The target is glucose-1-phosphate thymidylyltransferase from Calothrix elsteri, possibly a single domain of the enzyme. Its site combines an exposed strand edge with neighboring helices and loops, and the binder is a 70-residue minibinder. All structures and binding effects here are computed, not measured.

Target sequence: MGLSYGVPFTLDQAYPFLQDAIVALGFPDILFQPEDAFTKILARQTATDADVVLGLFPTYTPEKAGMVDFDATGKVNLILEKPQHSNLKYMWAIAVWKPTFTEFLHNHILTLKTRKDLSQLPELPIGNVMQAAIQQGMHVEAEVFADGSYLDIGTPNDLITAVHQYSNFNNSEI

Starting binder: MDRIILVIFVAPAPDDGERARRYRRLPRATSQADLREAARERGLEGVPVLVLPERMTDDDRRRLRDEGFN

Predicted starting complex, target first:
């Protein structure tokens, strides 16, 4: 197969199954609070008719995350994938989008496939495709879970840490 | 109401056994019960789930066709 680079290319291989659907994008090893975050970003997508809605969570490790800049209305202006340093406070962990973004992605991938140096390009993160959509005038919206939490529990040590932190969040209600 | 599909990407675990264990906990080759649970855990009960690897092999494409999305 040879030339696929990351999530956008794999996603576009599923294009015939996605082209008429609302797509919800998640990651299997990620815990987040509130647990109904997808329901809330779906509701926001319906209310705003945005092309993409991102669920945003606070993070202290921007170098591991897609960092998001947004305005007071919730409009996303910038997505920076895994910056070495950042003053931004929120990362995106989940997304929903309507078929307009799926079509944008499809056309974006078709254009990239015309490059003679495609196999030499670095892996393309999906957040960079969303950034390209912003630059083309598509509406990307943020739902901010300022009191929410995000944790990647991919290893046994991370799992032990996650259980401790998760229990503290659940115990700090009211 | 529009049809919703939940897409979950499985990232390969390229280094030591710690990342291989993380990779194996992902629902890439899981039962339909596991897929329904993944949707339910995310507040998306009843939503079809598509699990995609970072790179889709020919076997992954065949599995997608054979197991179907409507």
């Amino acid at each position: 197969m040879g030339l696929s680079y990351g999530v956008p290319f794999t996603l576009d291989q599923a294009y015939p199954f996605l082209q008429d659907a609302i797509v919800a994008l998640g990651f299997p090893d990620i815990l987040f609070q509130p647990e109904d975050a997808f329901t809330k970003i779906l509701a926001r997508q319906t209310a705003t008719d945005a092309d993409v809605v991102l669920g945003l969570f606070p993070t202290y490790t921007p170098e591991k995350a897609g960092m998001v800049d947004f305005d007071a209305t919730g409009k996303v202006n910038l997505i920076l994938e895994k910056p070495q340093h950042s003053n931004l406070k929120y990362m995106w962990a989940i997304a929903v989008w309507k078929p307009t973004f799926t079509e944008f992605l499809h056309n974006h991938i078709l254009t990239l496939k015309t490059r003679k140096d495609l196999s030499q390009l670095p892996e393309l993160p999906i957040g960079n495709v969303m950034q390209a959509a912003i630059q083309q005038g598509m509406h990307v919206e943020a739902e901010v879970f300022a009191d929410g939490s995000y944790l990647d529990i991919g290893t046994p040590n991370d799992l032990i840490t996650a259980v401790h932190q998760y229990s503290n969040f659940n115990n700090s209600e009211i | 109401m529009d049809r919703i599909i939940l897409v979950i990407f499985v990232a390969p675990a390229p280094d030591d056994g710690e990342r291989a264990r993380r990779y194996r906990r992902l629902p890439r080759a899981t039962s339909q019960a596991d897929l329904r649970e993944a949707a339910r855990e995310r507040g998306l009960e009843g939503v079809p789930v598509l699990v995609l690897p970072e790179r889709m092999t020919d076997d992954d494409r065949r599995r997608l066709r054979d197991e179907g999305f409507n």

At the start, binder R3, I5 and V7 pair through their backbone with target I22, A24 and G26, adding the binder's first strand to the target's sheet. On one flank, the second strand and nearby residues meet the target helix bearing T10, Q13 and F17. On the other, binder R42 and L44 rest against target F38. Each candidate below carries one or two binder swaps made on the current lead.

With L52V in place, predicted binding is stronger than for the starting design. On the second strand, leucine touches target T10 and L11, while the shorter valine keeps only T10. The pose shifts: binder V7 moves from target L25 to L18, L50 reaches target F17, and the backbone hydrogen bond from P53 passes from target T10 to Q13. A compact, strand-friendly side chain may let the binder settle better against this helix. L52V becomes the current lead.

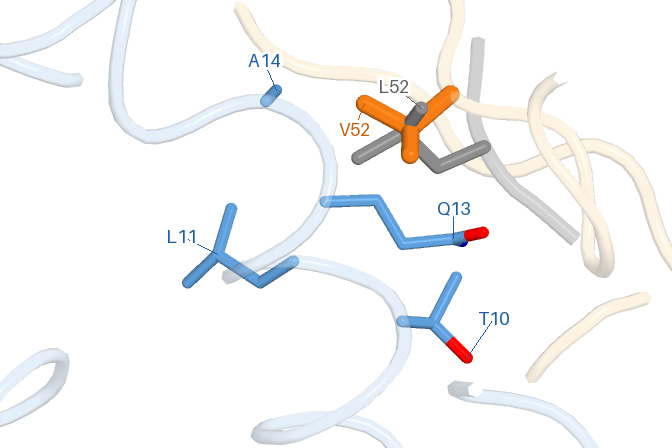
L52V beside target T10, L11, Q13 and A14, with the old side chain gray, the new one orange and target residues blue. Only one of the repeated predictions is pictured each time, with dashes for its possible hydrogen bonds; some don't hold up in repeat predictions, and the text doesn't count them.

The candidate pairing E54L with M56F is predicted to bind far more weakly than the current lead. In the lead, these loop residues both hydrogen-bond to target Q13 through their backbone, with E54 also touching target L3 and M56 lying against Q13 and A14. The candidate has no reliable pose. A rigid ring at 56 or lost polarity at 54 could unsettle the loop, but the two effects cannot be separated.

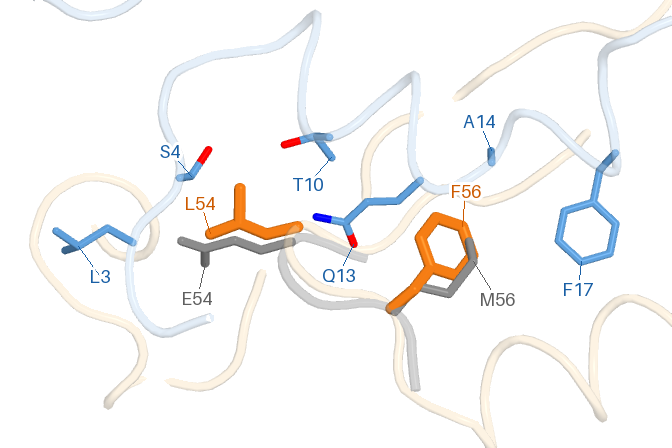
M56F and E54L with target L3, S4, T10, Q13, A14 and F17.

In silico, affinity falls sharply with R3W and R21Y together. Binder R3 pairs with the backbone of target I22, and R21, in the first helix, forms a salt bridge with target D152 while sitting near the like-charged K82. Tyrosine cannot keep that salt bridge, and tryptophan adds bulk at the end of the paired strand. Either might explain why no dependable pose emerges.

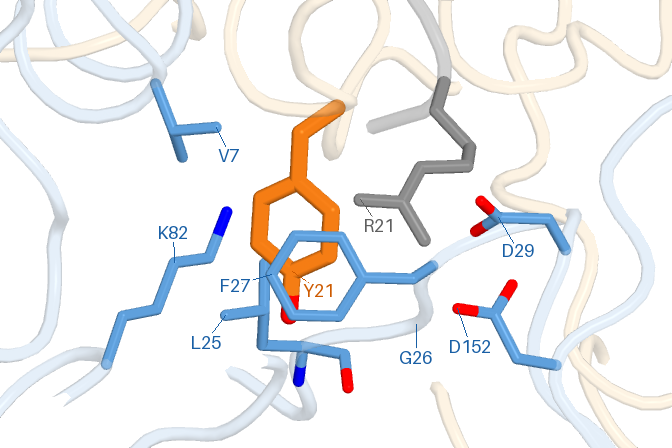
R21Y, laid onto the earlier design's pose, with target V7, L25, G26, F27, D29, K82 and D152.

For L44A with E54R, the computed call is strongly unfavorable. Alanine removes most of the loop side chain that covers target F38, while arginine reverses the charge beside target L3 and Q13. The candidate cannot be placed with confidence, and either swap could be responsible.

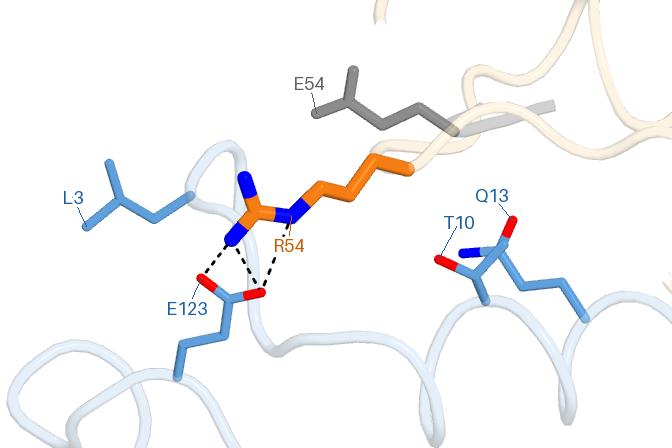
E54R with target L3, T10, Q13 and E123.

With G68L in place, modelled binding is weaker than for the current lead. Glycine in this loop makes no lasting contact, whereas leucine reaches target F17. Binder R22 also picks up target G154, but L50 loses its hold on F17. The leucine may merely displace an existing partner, or the loop may need glycine's flexibility.

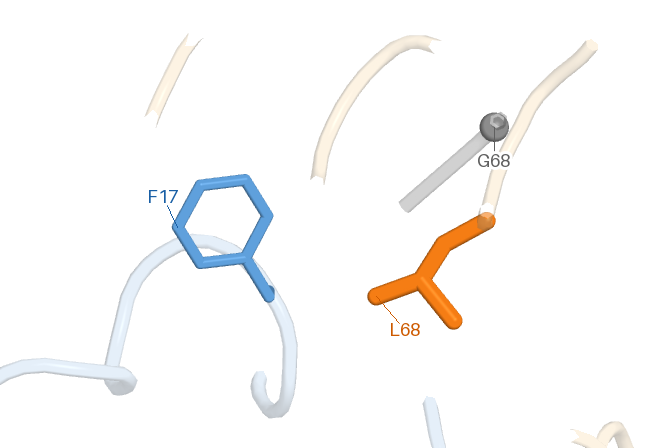
G68L next to target F17.

The candidate with D16P and E54D is predicted to bind more tightly than the current lead. Position 16, in the first helix, has no steady target contact as either residue. Aspartate at 54 keeps the charge, the contact with target L3 and the backbone bond to Q13. Elsewhere, binder Y23 gains target P28 and R25 gains target I153. Proline may stiffen the helix start, or the shorter acid may fit better, but neither can take the credit alone. Both swaps join the lead.

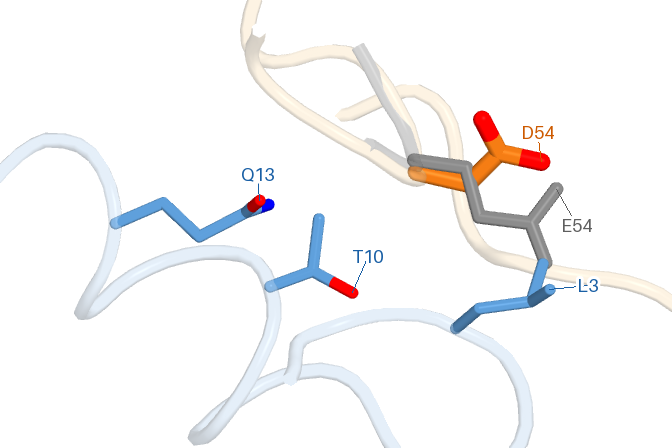
E54D with target L3, T10 and Q13.

Computed affinity declines when R22Y is combined with D54E. Binder R22, in the first helix, shares a backbone hydrogen bond with target G154, and tyrosine there keeps no steady contact. Glutamate at 54 retains the bond to target Q13 but loses L3. This fits a preference for aspartate, although the change at 22 could equally account for it.

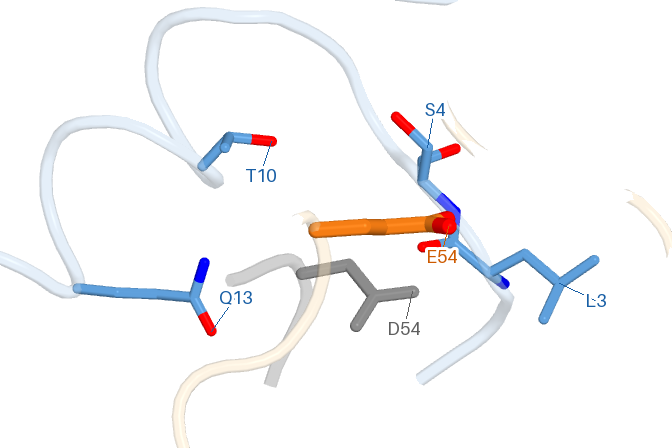
D54E with target L3, S4, T10 and Q13.

The predicted effect of L44W is strongly unfavorable. Leucine sits against target F38, and with tryptophan no convincing pose remains. Since this swap stands alone, the loss belongs to position 44. The large ring system probably does not fit there, which would make this a spot for a medium-sized hydrophobic residue.

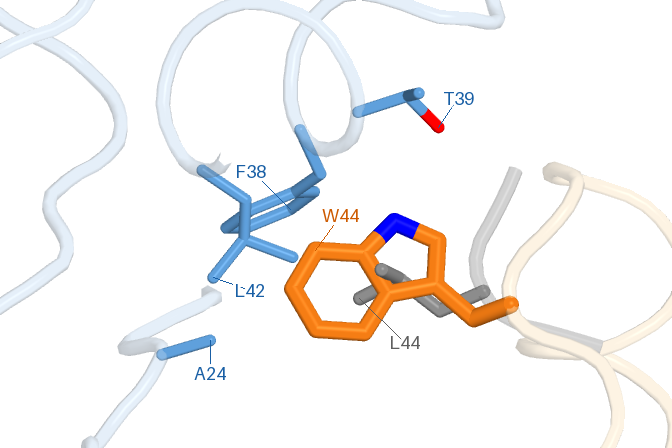
L44W with target A24, F38, T39 and L42.

With R22G and L64Q in place, binding is expected to be far weaker than for the current lead. Position 22 loses its bond to target G154, while glutamine at 64, in the third helix, still touches target F17. Binder L50 gains target L18, but V7 loses its backbone pairing with target G26, and both I8 and Y23 leave target P28. Glycine may loosen the first helix, and a polar amide is a poorer partner for a phenyl ring than leucine.

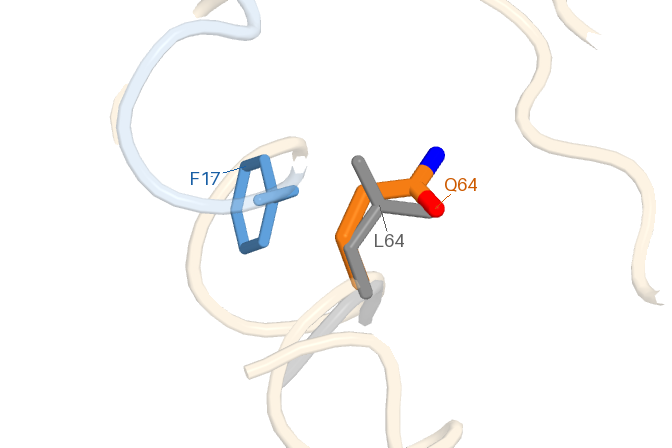
L64Q next to target F17.

The candidate carrying R22N and L64V is predicted to bind more weakly than the current lead. Asparagine also loses target G154. Valine stays on target F17, but binder R65 leaves that ring, L50 leaves target A14 and Y23 leaves target P28. Valine is shorter than leucine and less suited to a helix, so it may weaken this patch, though its share of the loss is unknown.

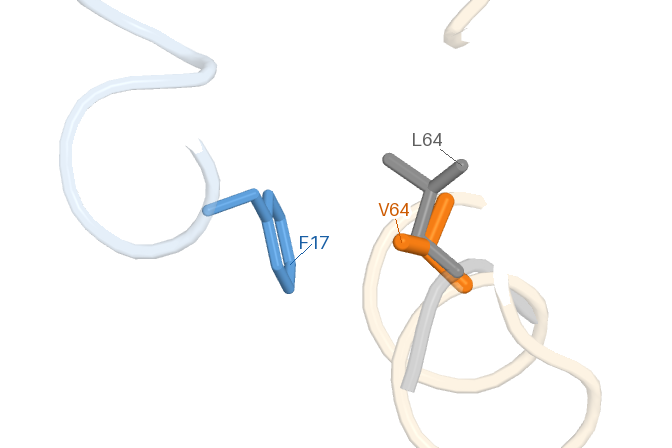
L64V next to target F17.

In silico, affinity drops steeply for R22N with M56L. The bond to target G154 disappears again, along with the contacts of binder Y23 with target P28 and D29 and of R25 with target I153. Leucine at 56 still lies against target Q13 and A14 but lacks the backbone bond to Q13. The drop exceeds that for R22N with L64V, suggesting that flexible, unbranched methionine suits this loop better.

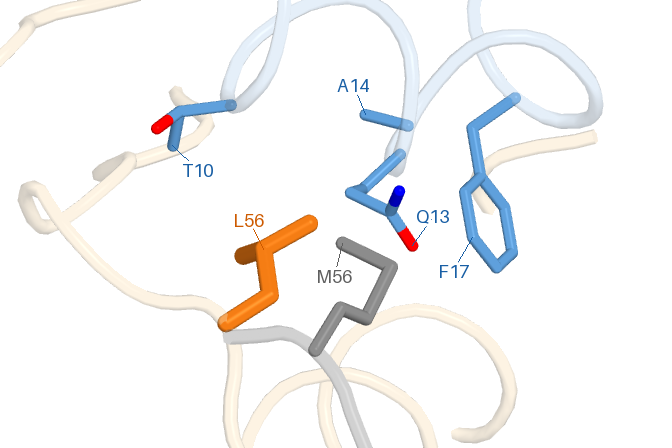
M56L with target T10, Q13, A14 and F17.

For F9P with R65Y, the computed call is neutral. At the end of the first strand, proline keeps phenylalanine's contacts with target V7, T10, L11 and L25, giving up F27. Tyrosine at 65, in the third helix, only grazes target F17, which arginine lay against. Binder R25, G43 and L50 also lose contacts, and the contacts do not explain why the outcome holds level. Neither swap is carried forward from this candidate.

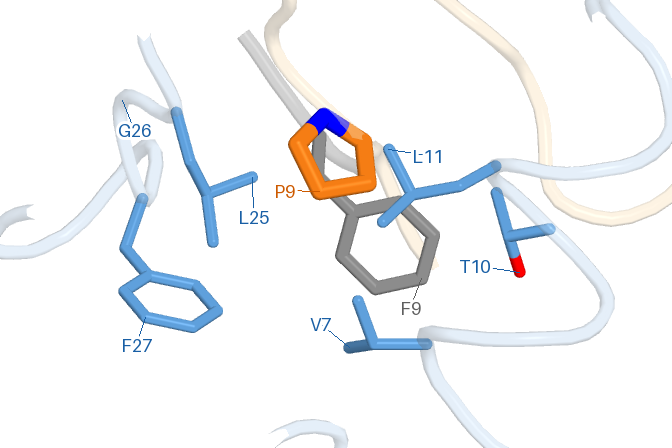
F9P with target V7, T10, L11, L25, G26 and F27.

With V10I and F69M in place, predicted binding is weaker than for the current lead. Isoleucine on the first strand just brushes target P28, where valine had no steady contact, and methionine in the terminal loop gives up phenylalanine's contact with target F17. Binder R3 and R25 gain hydrogen bonds to target F17 and D29, but P53 and D54 lose theirs to target Q13, and L50 leaves target A14. Losing the aromatic partner of F17 is a plausible cause, though it is not tested alone.

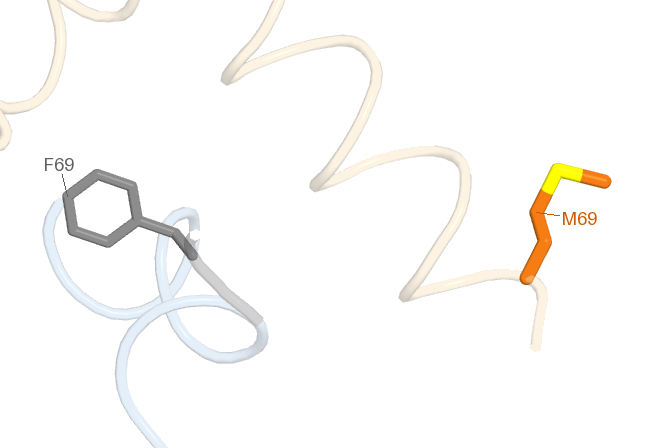
F69M, with the old binder laid onto the new pose and no target residue near enough to draw.

The Y23F candidate and the current lead are predicted to bind about equally well. Tyrosine in this loop touches target P28 and D29. Without the hydroxyl, the ring makes no steady contact, and binder R25 also leaves target I153. These peripheral contacts appear to contribute little, and the lead keeps its tyrosine.

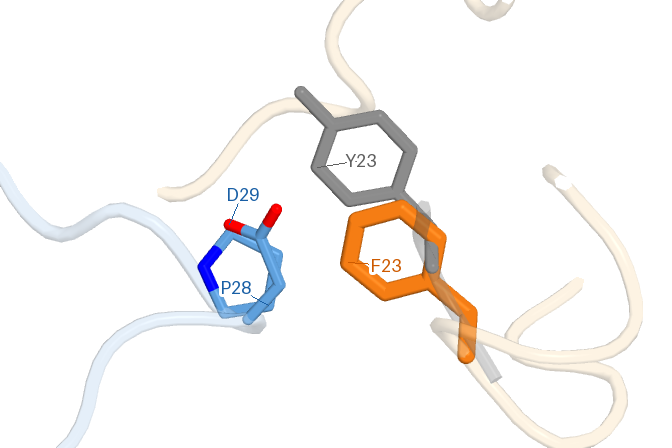
Y23F with target P28 and D29.

Modelled affinity improves over the current lead with F9P and R42F together. Proline touches target L11, L25 and F27, giving up V7 and T10. In the second helix, arginine at 42 hydrogen-bonds to the backbone of target F27 and lies against F32 and F38. Phenylalanine trades that bond for nonpolar contact across target G26, F27, F32 and F38, which seems a good match for so aromatic a patch. Binder Y23, R25 and G43 shed some outlying contacts. Since F9P was neutral alongside R65Y, R42F is the likelier source of the gain, but no candidate isolates it. Both swaps are kept.

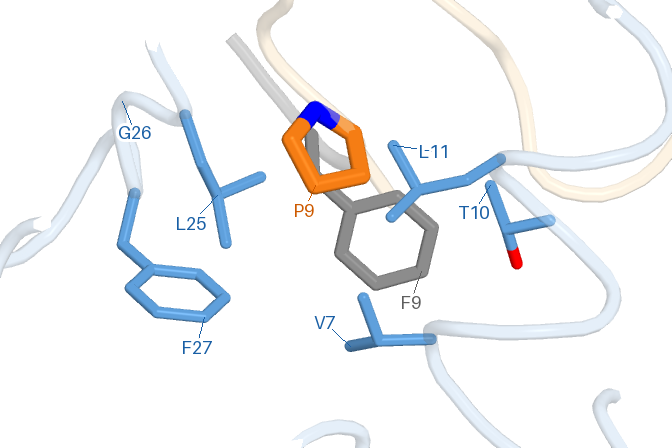
F9P with target V7, T10, L11, L25, G26 and F27.

The best design overall carries F9P, D16P, R42F, L52V and E54D. It has a confidently modelled interface and is predicted to bind far better than the start.

Final binder: MDRIILVIPVAPAPDPGERARRYRRLPRATSQADLREAAREFGLEGVPVLVVPDRMTDDDRRRLRDEGFN

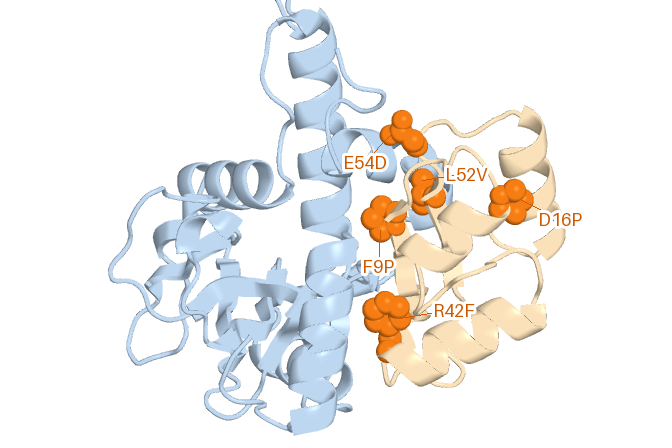
The whole final complex, with the target pale blue, the binder pale orange and side chains that differ from the start as orange spheres.

For this target, the predictions favor an intact strand pairing between binder 3, 5 and 7 and target I22, A24 and G26, lined with aliphatic side chains. On one flank, they favor phenylalanine at binder 42 and leucine at 44 against the aromatic patch around target F38. On the other, they favor compact valine at 52 near target T10 and A14, aspartate at 54 bonding to target S4, T10 and Q13, and methionine at 56. Target F17 is best left surrounded by binder L50, R61, L64, R65 and F69. Position 9 can take proline or phenylalanine, and 23 either tyrosine or phenylalanine.

The clearest things to avoid are tryptophan at 44 and leucine at 68, each predicted to weaken binding by itself. Paired swaps also argue, less directly, against replacing R22, removing the acid at 54, putting leucine or phenylalanine at 56, making 64 smaller or polar, dropping the ring at 69, or changing R3 and R21 together.